Client: The target is an XkdX family protein from Bacillales, possibly a single domain of it, and the binder is a nanobody.

Target sequence: MESDYPVFNASQMLRFVHQDAYLKWIYADLLKKGHDSETALEVLFNGNVLEDSAMTDEYELYAKKGDKH

Starting nanobody: QVQLQESGGGLVQAGGSLRLSCAASGSLGRSYAVGWYRQAPGKQRELVAVILNRFTPYADSVKGRFTISRDNAKNTVYLQMDSLRPEDTAVYYCNARRVFKPEIQYWGQGTQVTVSS

This is the structural model for those sequences.
Amino acid sequence: MESDYPVFNASQMLRFVHQDAYLKWIYADLLKKGHDSETALEVLFNGNVLEDSAMTDEYELYAKKGDKH
Amino acid sequence: QVQLQESGGGLVQAGGSLRLSCAASGSLGRSYAVGWYRQAPGKQRELVAVILNRFTPYADSVKGRFTISRDNAKNTVYLQMDSLRPEDTAVYYCNARRVFKPEIQYWGQGTQVTVSS
């Protein structure tokens, strides 16, 4: 069952960010500017995942892979 | 397919300014980030600035001197370069890439920036 839009999860977002060089670089810059990890990840999630259906699909796919044991 | 075209390079004296433009042939979605890279002779290409939505990180070597910006109505990304130094001499490339699918990306042909002392 797929949701109409993804739900923020810090661990999932952290793994997602590390798969893209530009997101990784932006995340590192937010940390340098004093944002904590969860805030930086939530800001990136809100700006990039929620408003792009293709990004939503990739995020959801990665979440399923990340949940496997 | 989207084509990218850089412009605005040239010869400038140290301390001077240039504004580079990266014009896209079509609209890029919010999932695309645009980066400016530069490559000096004999050096590896290095990322100097990125714009994704409101996020604009810079390399330490250009921070405070370069400003990246975007005009969505014109499908154009700019790199304003102030207080230029000879070590900024390089070919500057723009790259647009889909941030989760890096195989979907576009490169411009580059524009030469030469800063004389």

What is the site like?

Consultant: It is mostly helical, mixing hydrophobic residues such as Y22, W25, I26 and M55 with acidic ones such as D20, E51, D52 and E58. The nanobody meets it with all three CDR loops and part of its framework. Numbering is sequential along each chain and follows no antibody scheme. Every structure and outcome here is computed, and nothing is measured. Each candidate is built on the best design so far, the template, and compared with it.

Client: Does the candidate with A33R and K101H gain or lose affinity?

Consultant: It is predicted to lose affinity. Binder A33 rests against target Y22, while K101 only grazes target E58. The candidate cannot be placed reliably on the target. Arginine may be too bulky beside that tyrosine, but the two changes are not separated.

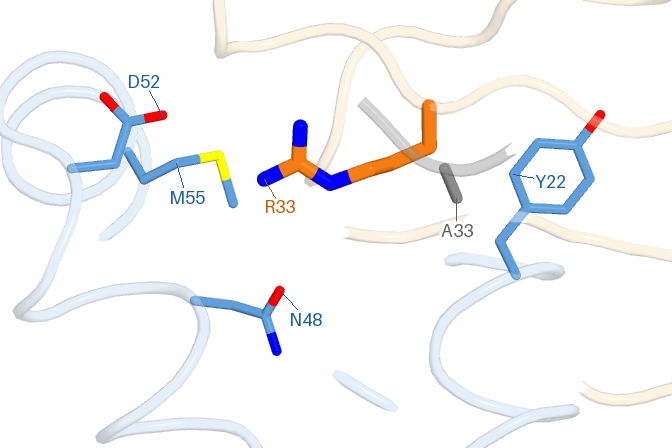
A33R near target Y22, N48, D52 and M55, with the old side chain gray, the new one orange and target residues blue. Only one of the repeated predictions is pictured each time, with dashes for its possible hydrogen bonds; only those that persist from model to model count as bonds in the text.

Client: How would you classify binding with R30K, N95I and F100Y: increased, decreased or unchanged?

Consultant: About unchanged, by prediction, so the template stays. Y100 adds contact with target Q19, M55 and Y62, plus a backbone hydrogen bond to D20. However, K30 gives up the salt bridge to target E51, and binder positions 95 and 37 lose their hydrogen bonds to target Y22. Gains and losses may cancel.

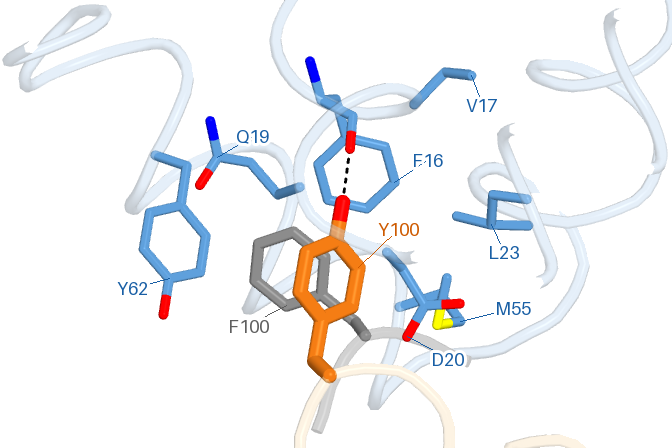
F100Y with target F16, Q19, D20, M55 and Y62.

Client: I'm thinking about S31D, A33L and R98Y. Worth it?

Consultant: Probably not; binding is predicted to fall. In the template, S31 touches target M55 and makes a backbone hydrogen bond to D52, while binder R98 is peripheral. No dependable complex emerges for the candidate. Aspartate might be repelled by target D52, or leucine might crowd target Y22.

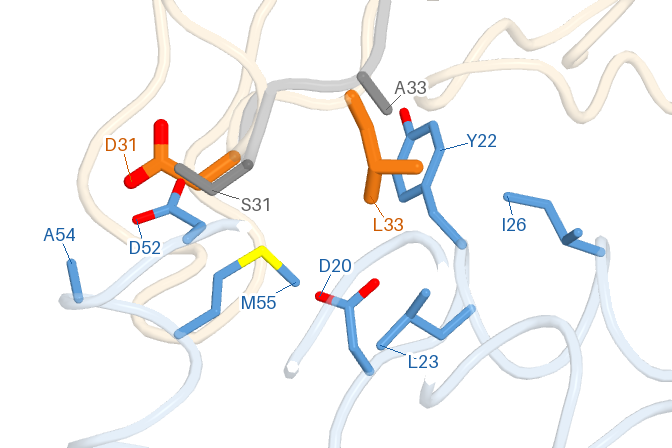
S31D and A33L with target Y22, D52 and M55.

Client: True or false: F55Q would impair recognition of the target.

Consultant: False; recognition is predicted to improve, and this becomes the template. F55, in CDR2, lies against target I26, V43 and L44. Glutamine keeps I26 and L44 and hydrogen-bonds to target N48, suggesting that an amide suits this patch's polar edge. Elsewhere, binder F100 gains a backbone hydrogen bond to target D20, which may contribute.

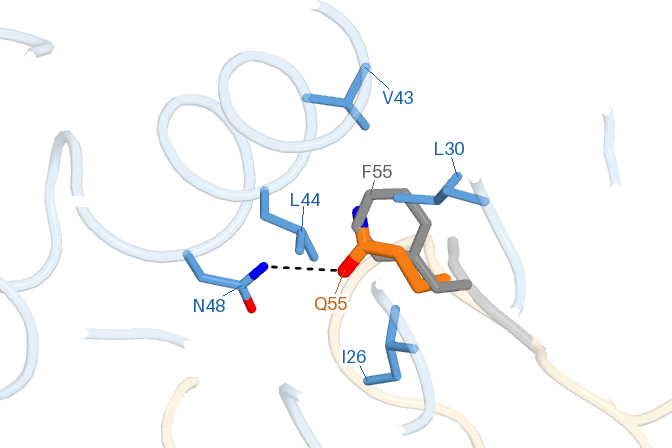
F55Q with target I26, V43, L44 and N48.

Client: Does R30N hurt or help binding?

Consultant: It hurts predicted binding. In this template R30, in CDR1, hydrogen-bonds to the backbone of target G47, whereas the shorter asparagine merely brushes target E51. Binder F100 also loses its bond to target D20, and a new salt bridge from binder R98 to target E58 apparently fails to compensate.

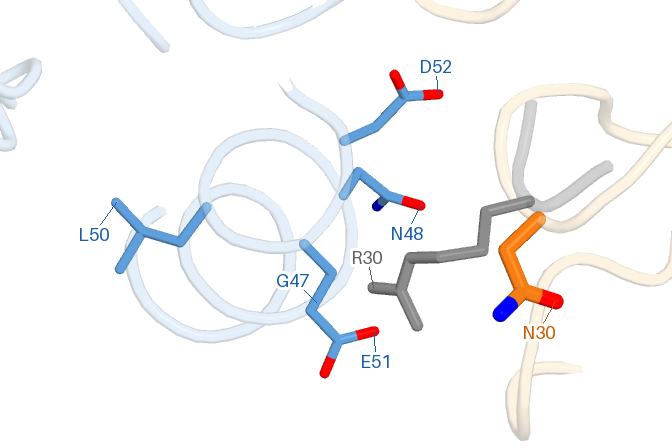
R30N with target G47, E51 and D52.

Client: With F100L and K101R, is affinity gained or lost?

Consultant: A gain is predicted, and both CDR3 changes enter the template. Leucine drops the ring's contacts with target L23 and M55 but keeps F16, Q19, D20 and E58, including the backbone hydrogen bond to D20. Neither residue at 101 has a lasting contact here. Arginine could suit the acidic surroundings, but the contacts do not explain the gain.

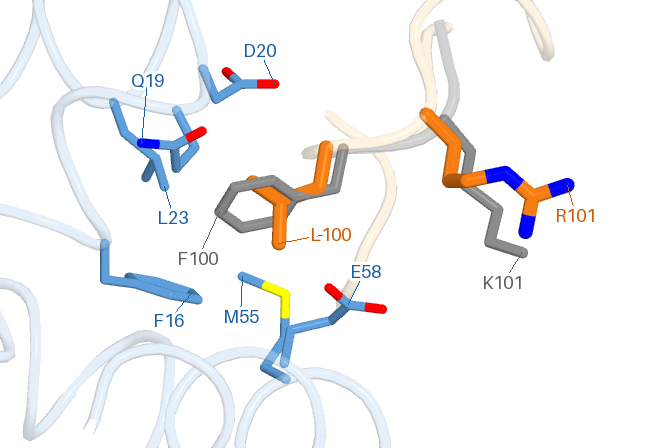
F100L and K101R with target F16, Q19, D20 and E58.

Client: Is binding increased, decreased or unchanged by R30N with R97Q?

Consultant: Decreased, in the prediction. Binder R30 now forms a salt bridge with target E51, and R97, in CDR3, forms one with target D20. Both disappear, although Q97 still leans on target Y22. Removing positive charge from this acidic site is a plausible cause.

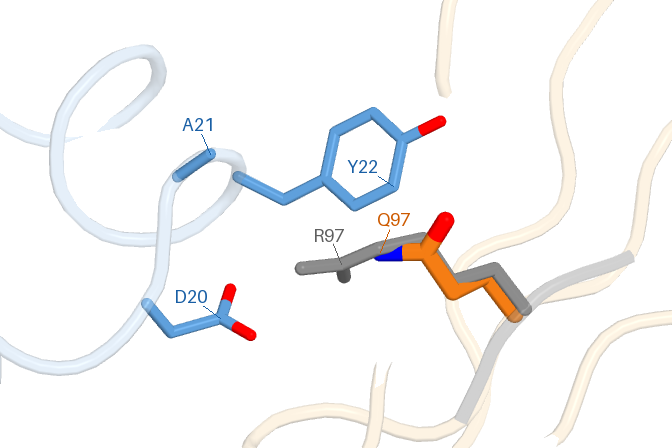
R97Q with target D20, A21 and Y22.

Client: Are Q55F and I104E worth making?

Consultant: Not for binding; little difference is expected, so the template keeps Q55. That glutamine now contacts only target I26, without its bond to N48. Phenylalanine recovers target V43 and L44, and position 104 stays off the interface either way. The extra packing brings no net benefit in this pairing.

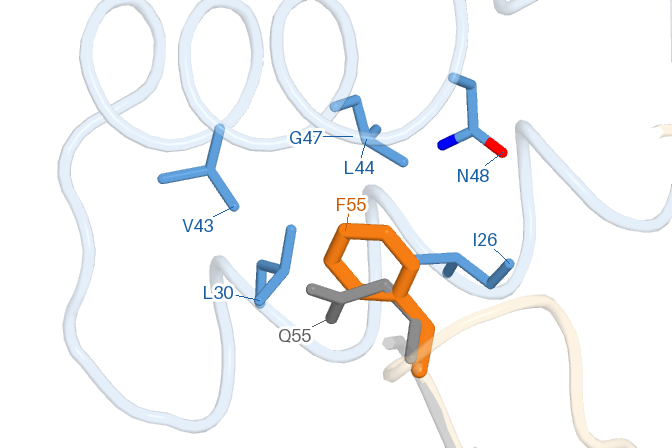
Q55F with target I26, V43 and L44.

Client: R30H, A33R and V99I together would impair recognition. True or false?

Consultant: True; predicted recognition is severely impaired. The template's R30 bonds to target G47 and E51, its A33 meets target Y22, and its V99 fits against target D20, L23 and M55. The new arrangement is too uncertain to read. This is another loss involving a large residue at 33, though any of the changes could be responsible.

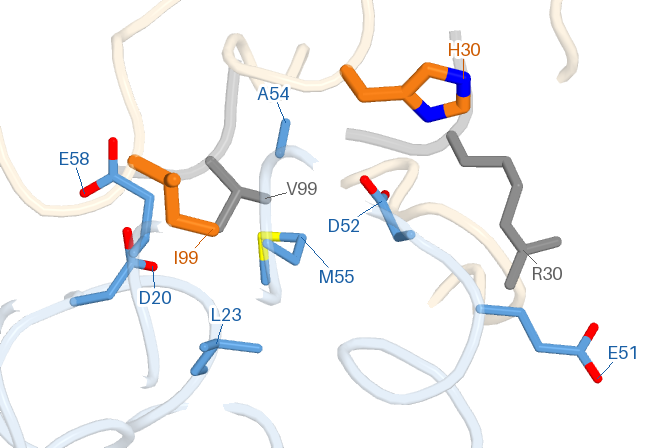
V99I and R30H with target D20, L23, E51 and M55.

Client: Say whether V50W with L100V hurts or helps.

Consultant: It is predicted to hurt badly. Binder V50, in CDR2, sits against target Y22 and W25, where tryptophan may not fit. At 100, the shorter, beta-branched valine may not reach target F16 and Q19 as leucine does. Both ideas are inferences, since the candidate has no trustworthy bound structure.

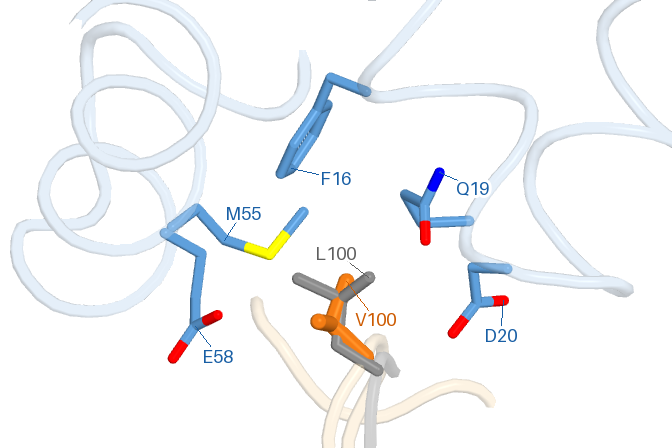
L100V with target F16, Q19, D20 and E58.

Client: Does the candidate carrying R30H and R97I gain or lose affinity?

Consultant: It loses a great deal of predicted affinity. The changes remove the arginines that pair with target E51 and D20. The new contacts cannot be assigned, but nonpolar isoleucine and mostly neutral histidine are unlikely to replace those salt bridges.

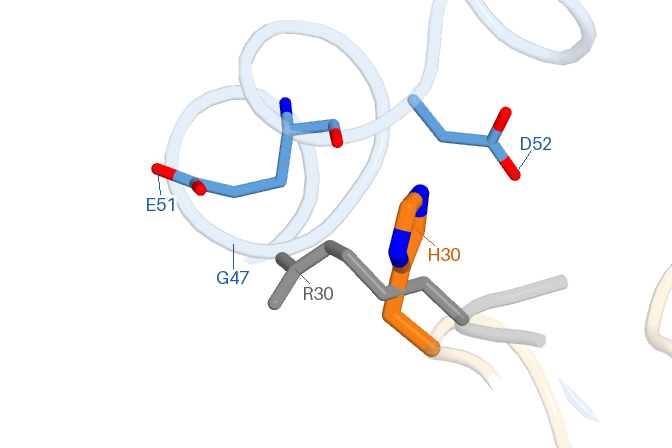
R30H with target G47, E51 and D52.

Client: Classify the effect of R30N, V34T and Q55F on binding.

Consultant: Increased, by prediction, and all three join the template. N30 trades arginine's interactions for a hydrogen bond to the backbone of target E51 and contact with D52. F55 spreads across target I26, V43, L44 and G47. Position 34 has no stable contact before or after.

On earlier templates, R30N alone loses ground and Q55F with I104E is neutral. T34 might adjust how CDR1 sits, but the credit belongs to the combination.

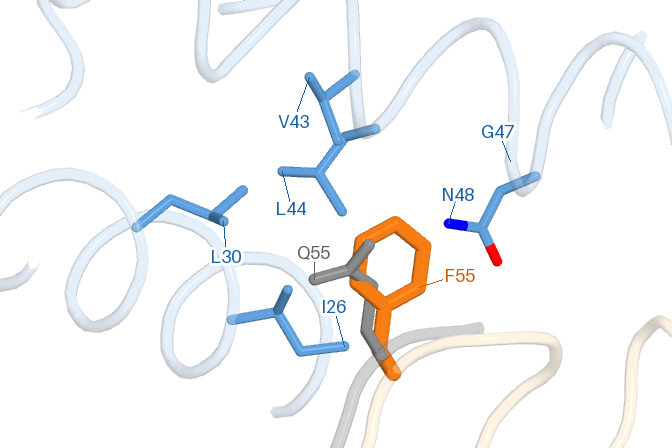
Q55F with target I26, V43, L44 and G47.

Client: What about R97Q alone? Worth it?

Consultant: Probably not; a large fall in binding is predicted. Glutamine still touches target Y22 and hydrogen-bonds to D20, but the salt bridge is gone. Binder N30 also loses its bond to target E51, while binder N95 gains one to target Y22. With the change isolated, it appears that a neutral hydrogen bond cannot stand in for the charge pair.

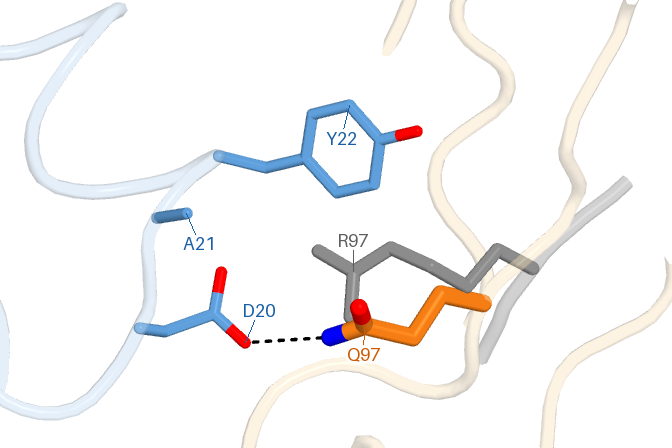
R97Q beside target D20, A21 and Y22.

Client: True or false: Y32W with R97Q would impair recognition.

Consultant: True, and the predicted loss is large. Neither aromatic residue at 32 holds a contact with the target. Q97 keeps target Y22 but has no bond to D20, and binder N30 again lets go of target E51. Tryptophan does not appear to offset the missing arginine.

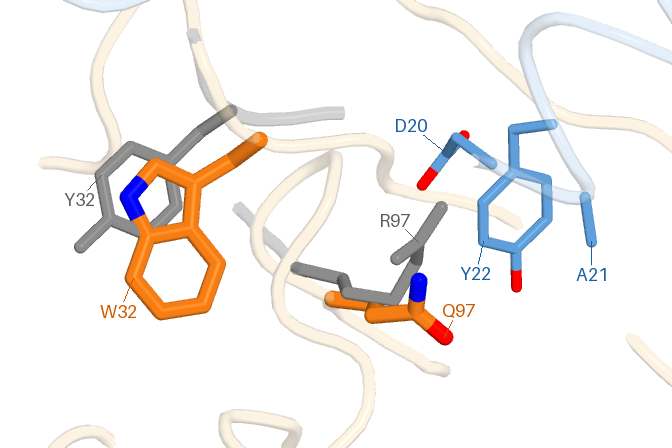
R97Q and Y32W with target D20, A21 and Y22.

Client: Does pairing R97Q with P102E help or hurt?

Consultant: It hurts modelled binding greatly. Q97 offers target D20 a hydrogen bond in place of the salt bridge, and position 102 has no regular partner before or after. Added packing elsewhere, including binder Y37 against target Y22, seems insufficient to make up the difference.

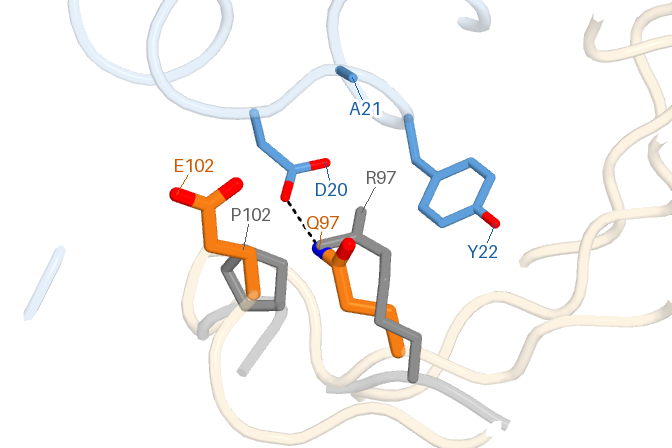
R97Q and P102E with target D20, A21 and Y22.

Client: Do F55I and V99K bring a gain or a loss of affinity?

Consultant: A large loss is predicted. The candidate's placement is unresolved, so only the old contacts offer clues. Isoleucine may cover the target's I26, V43 and L44 patch less well than the ring. Lysine at 99 would put a long, charged chain against hydrophobic target L23 and M55, which could be costly even with D20 nearby.

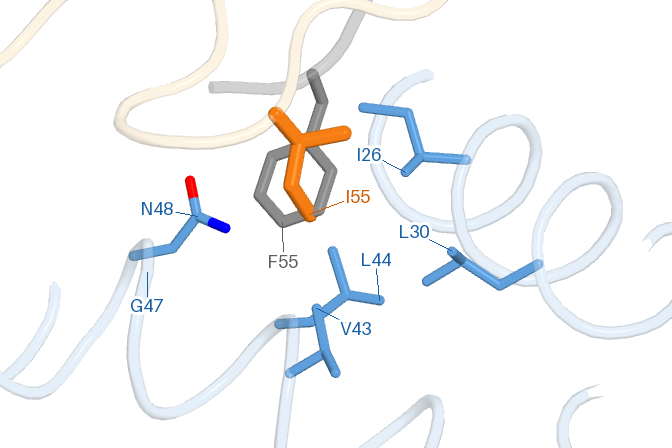
F55I with target I26, V43, L44 and G47.

Client: And F55L with V99L: increased, decreased or unchanged?

Consultant: Predicted binding is decreased. L55 keeps target I26 and V43 but loses L44 and G47, while L99 has the same partners as valine. Binder N30 also loses its bond to target E51. Reduced coverage at 55 may matter, although its effect is not isolated.

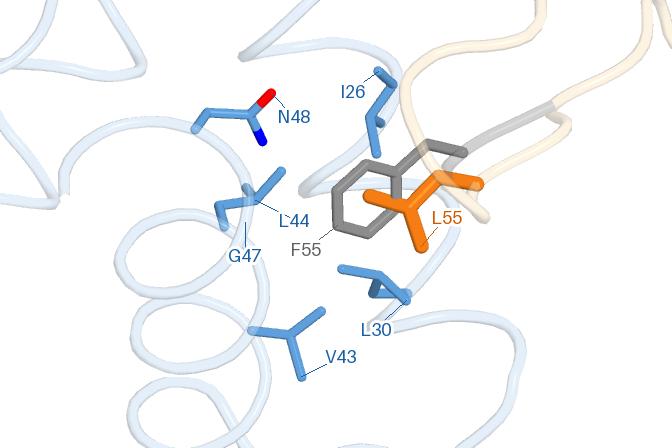
F55L with target I26, V43, L44 and G47.

Client: Would N53G and P102E be worthwhile?

Consultant: Probably, yes. A gain in binding is predicted, and both are kept. Glycine at 53, in CDR2, gives up a hydrogen bond to target N48, and E102 finds no consistent partner, so local contacts do not explain it. Elsewhere, binder R98 gains a salt bridge to target E58, and binder N30 swaps its bond to target E51 for a backbone hydrogen bond to D52. Adding glycine and removing proline may let the loops settle differently.

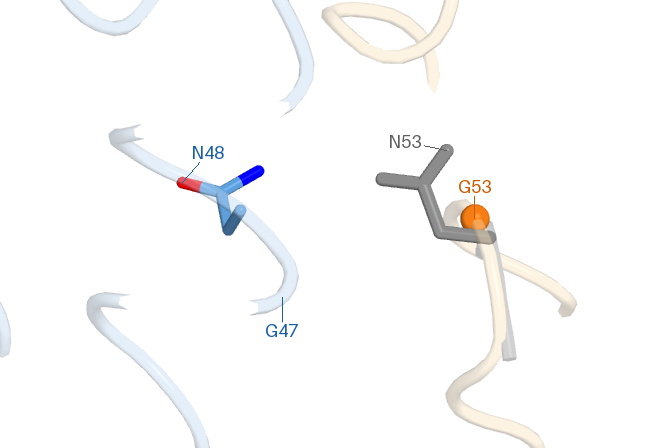
N53G with target G47 and N48.

Client: Which design comes out best overall?

Consultant: The one carrying R30N, V34T, N53G, F100L, K101R and P102E, with position 55 back at phenylalanine. It is predicted to bind far better than the start, with moderate confidence in the modelled interface.

Final nanobody: QVQLQESGGGLVQAGGSLRLSCAASGSLGNSYATGWYRQAPGKQRELVAVILGRFTPYADSVKGRFTISRDNAKNTVYLQMDSLRPEDTAVYYCNARRVLREEIQYWGQGTQVTVSS

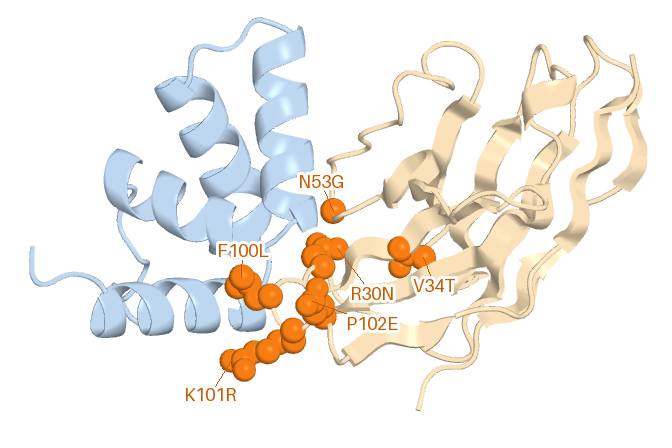
The whole final complex, target pale blue and binder pale orange, with side chains that differ from the start as orange spheres.

Client: So what does this target want from a binder?

Consultant: The predictions most clearly favor arginine at binder 97, paired with target D20 and lying against Y22. Binder R98 and R101 add salt bridges to target E58 in the final model. Between them, valine at 99 meets target L23 and M55, and leucine at 100 meets target F16 while its backbone bonds to D20.

Around target Y22 and W25, the favored design retains the binder's small A33, aliphatic L47 and V50, and hydrogen-bonding Y37. Framework D60 and K63 pair with target K32 and D29, though no candidate tests them. Two binder positions depend on context: 55 can take phenylalanine or glutamine against target I26, and 30 can take arginine or asparagine near target E51 and D52.

The predictions argue against neutralizing binder 97. More tentatively, because these changes only appear alongside others, they disfavor bulk at 33 or 50, aspartate at 31, aliphatic replacements at 55, larger or charged residues at 99, and valine at 100.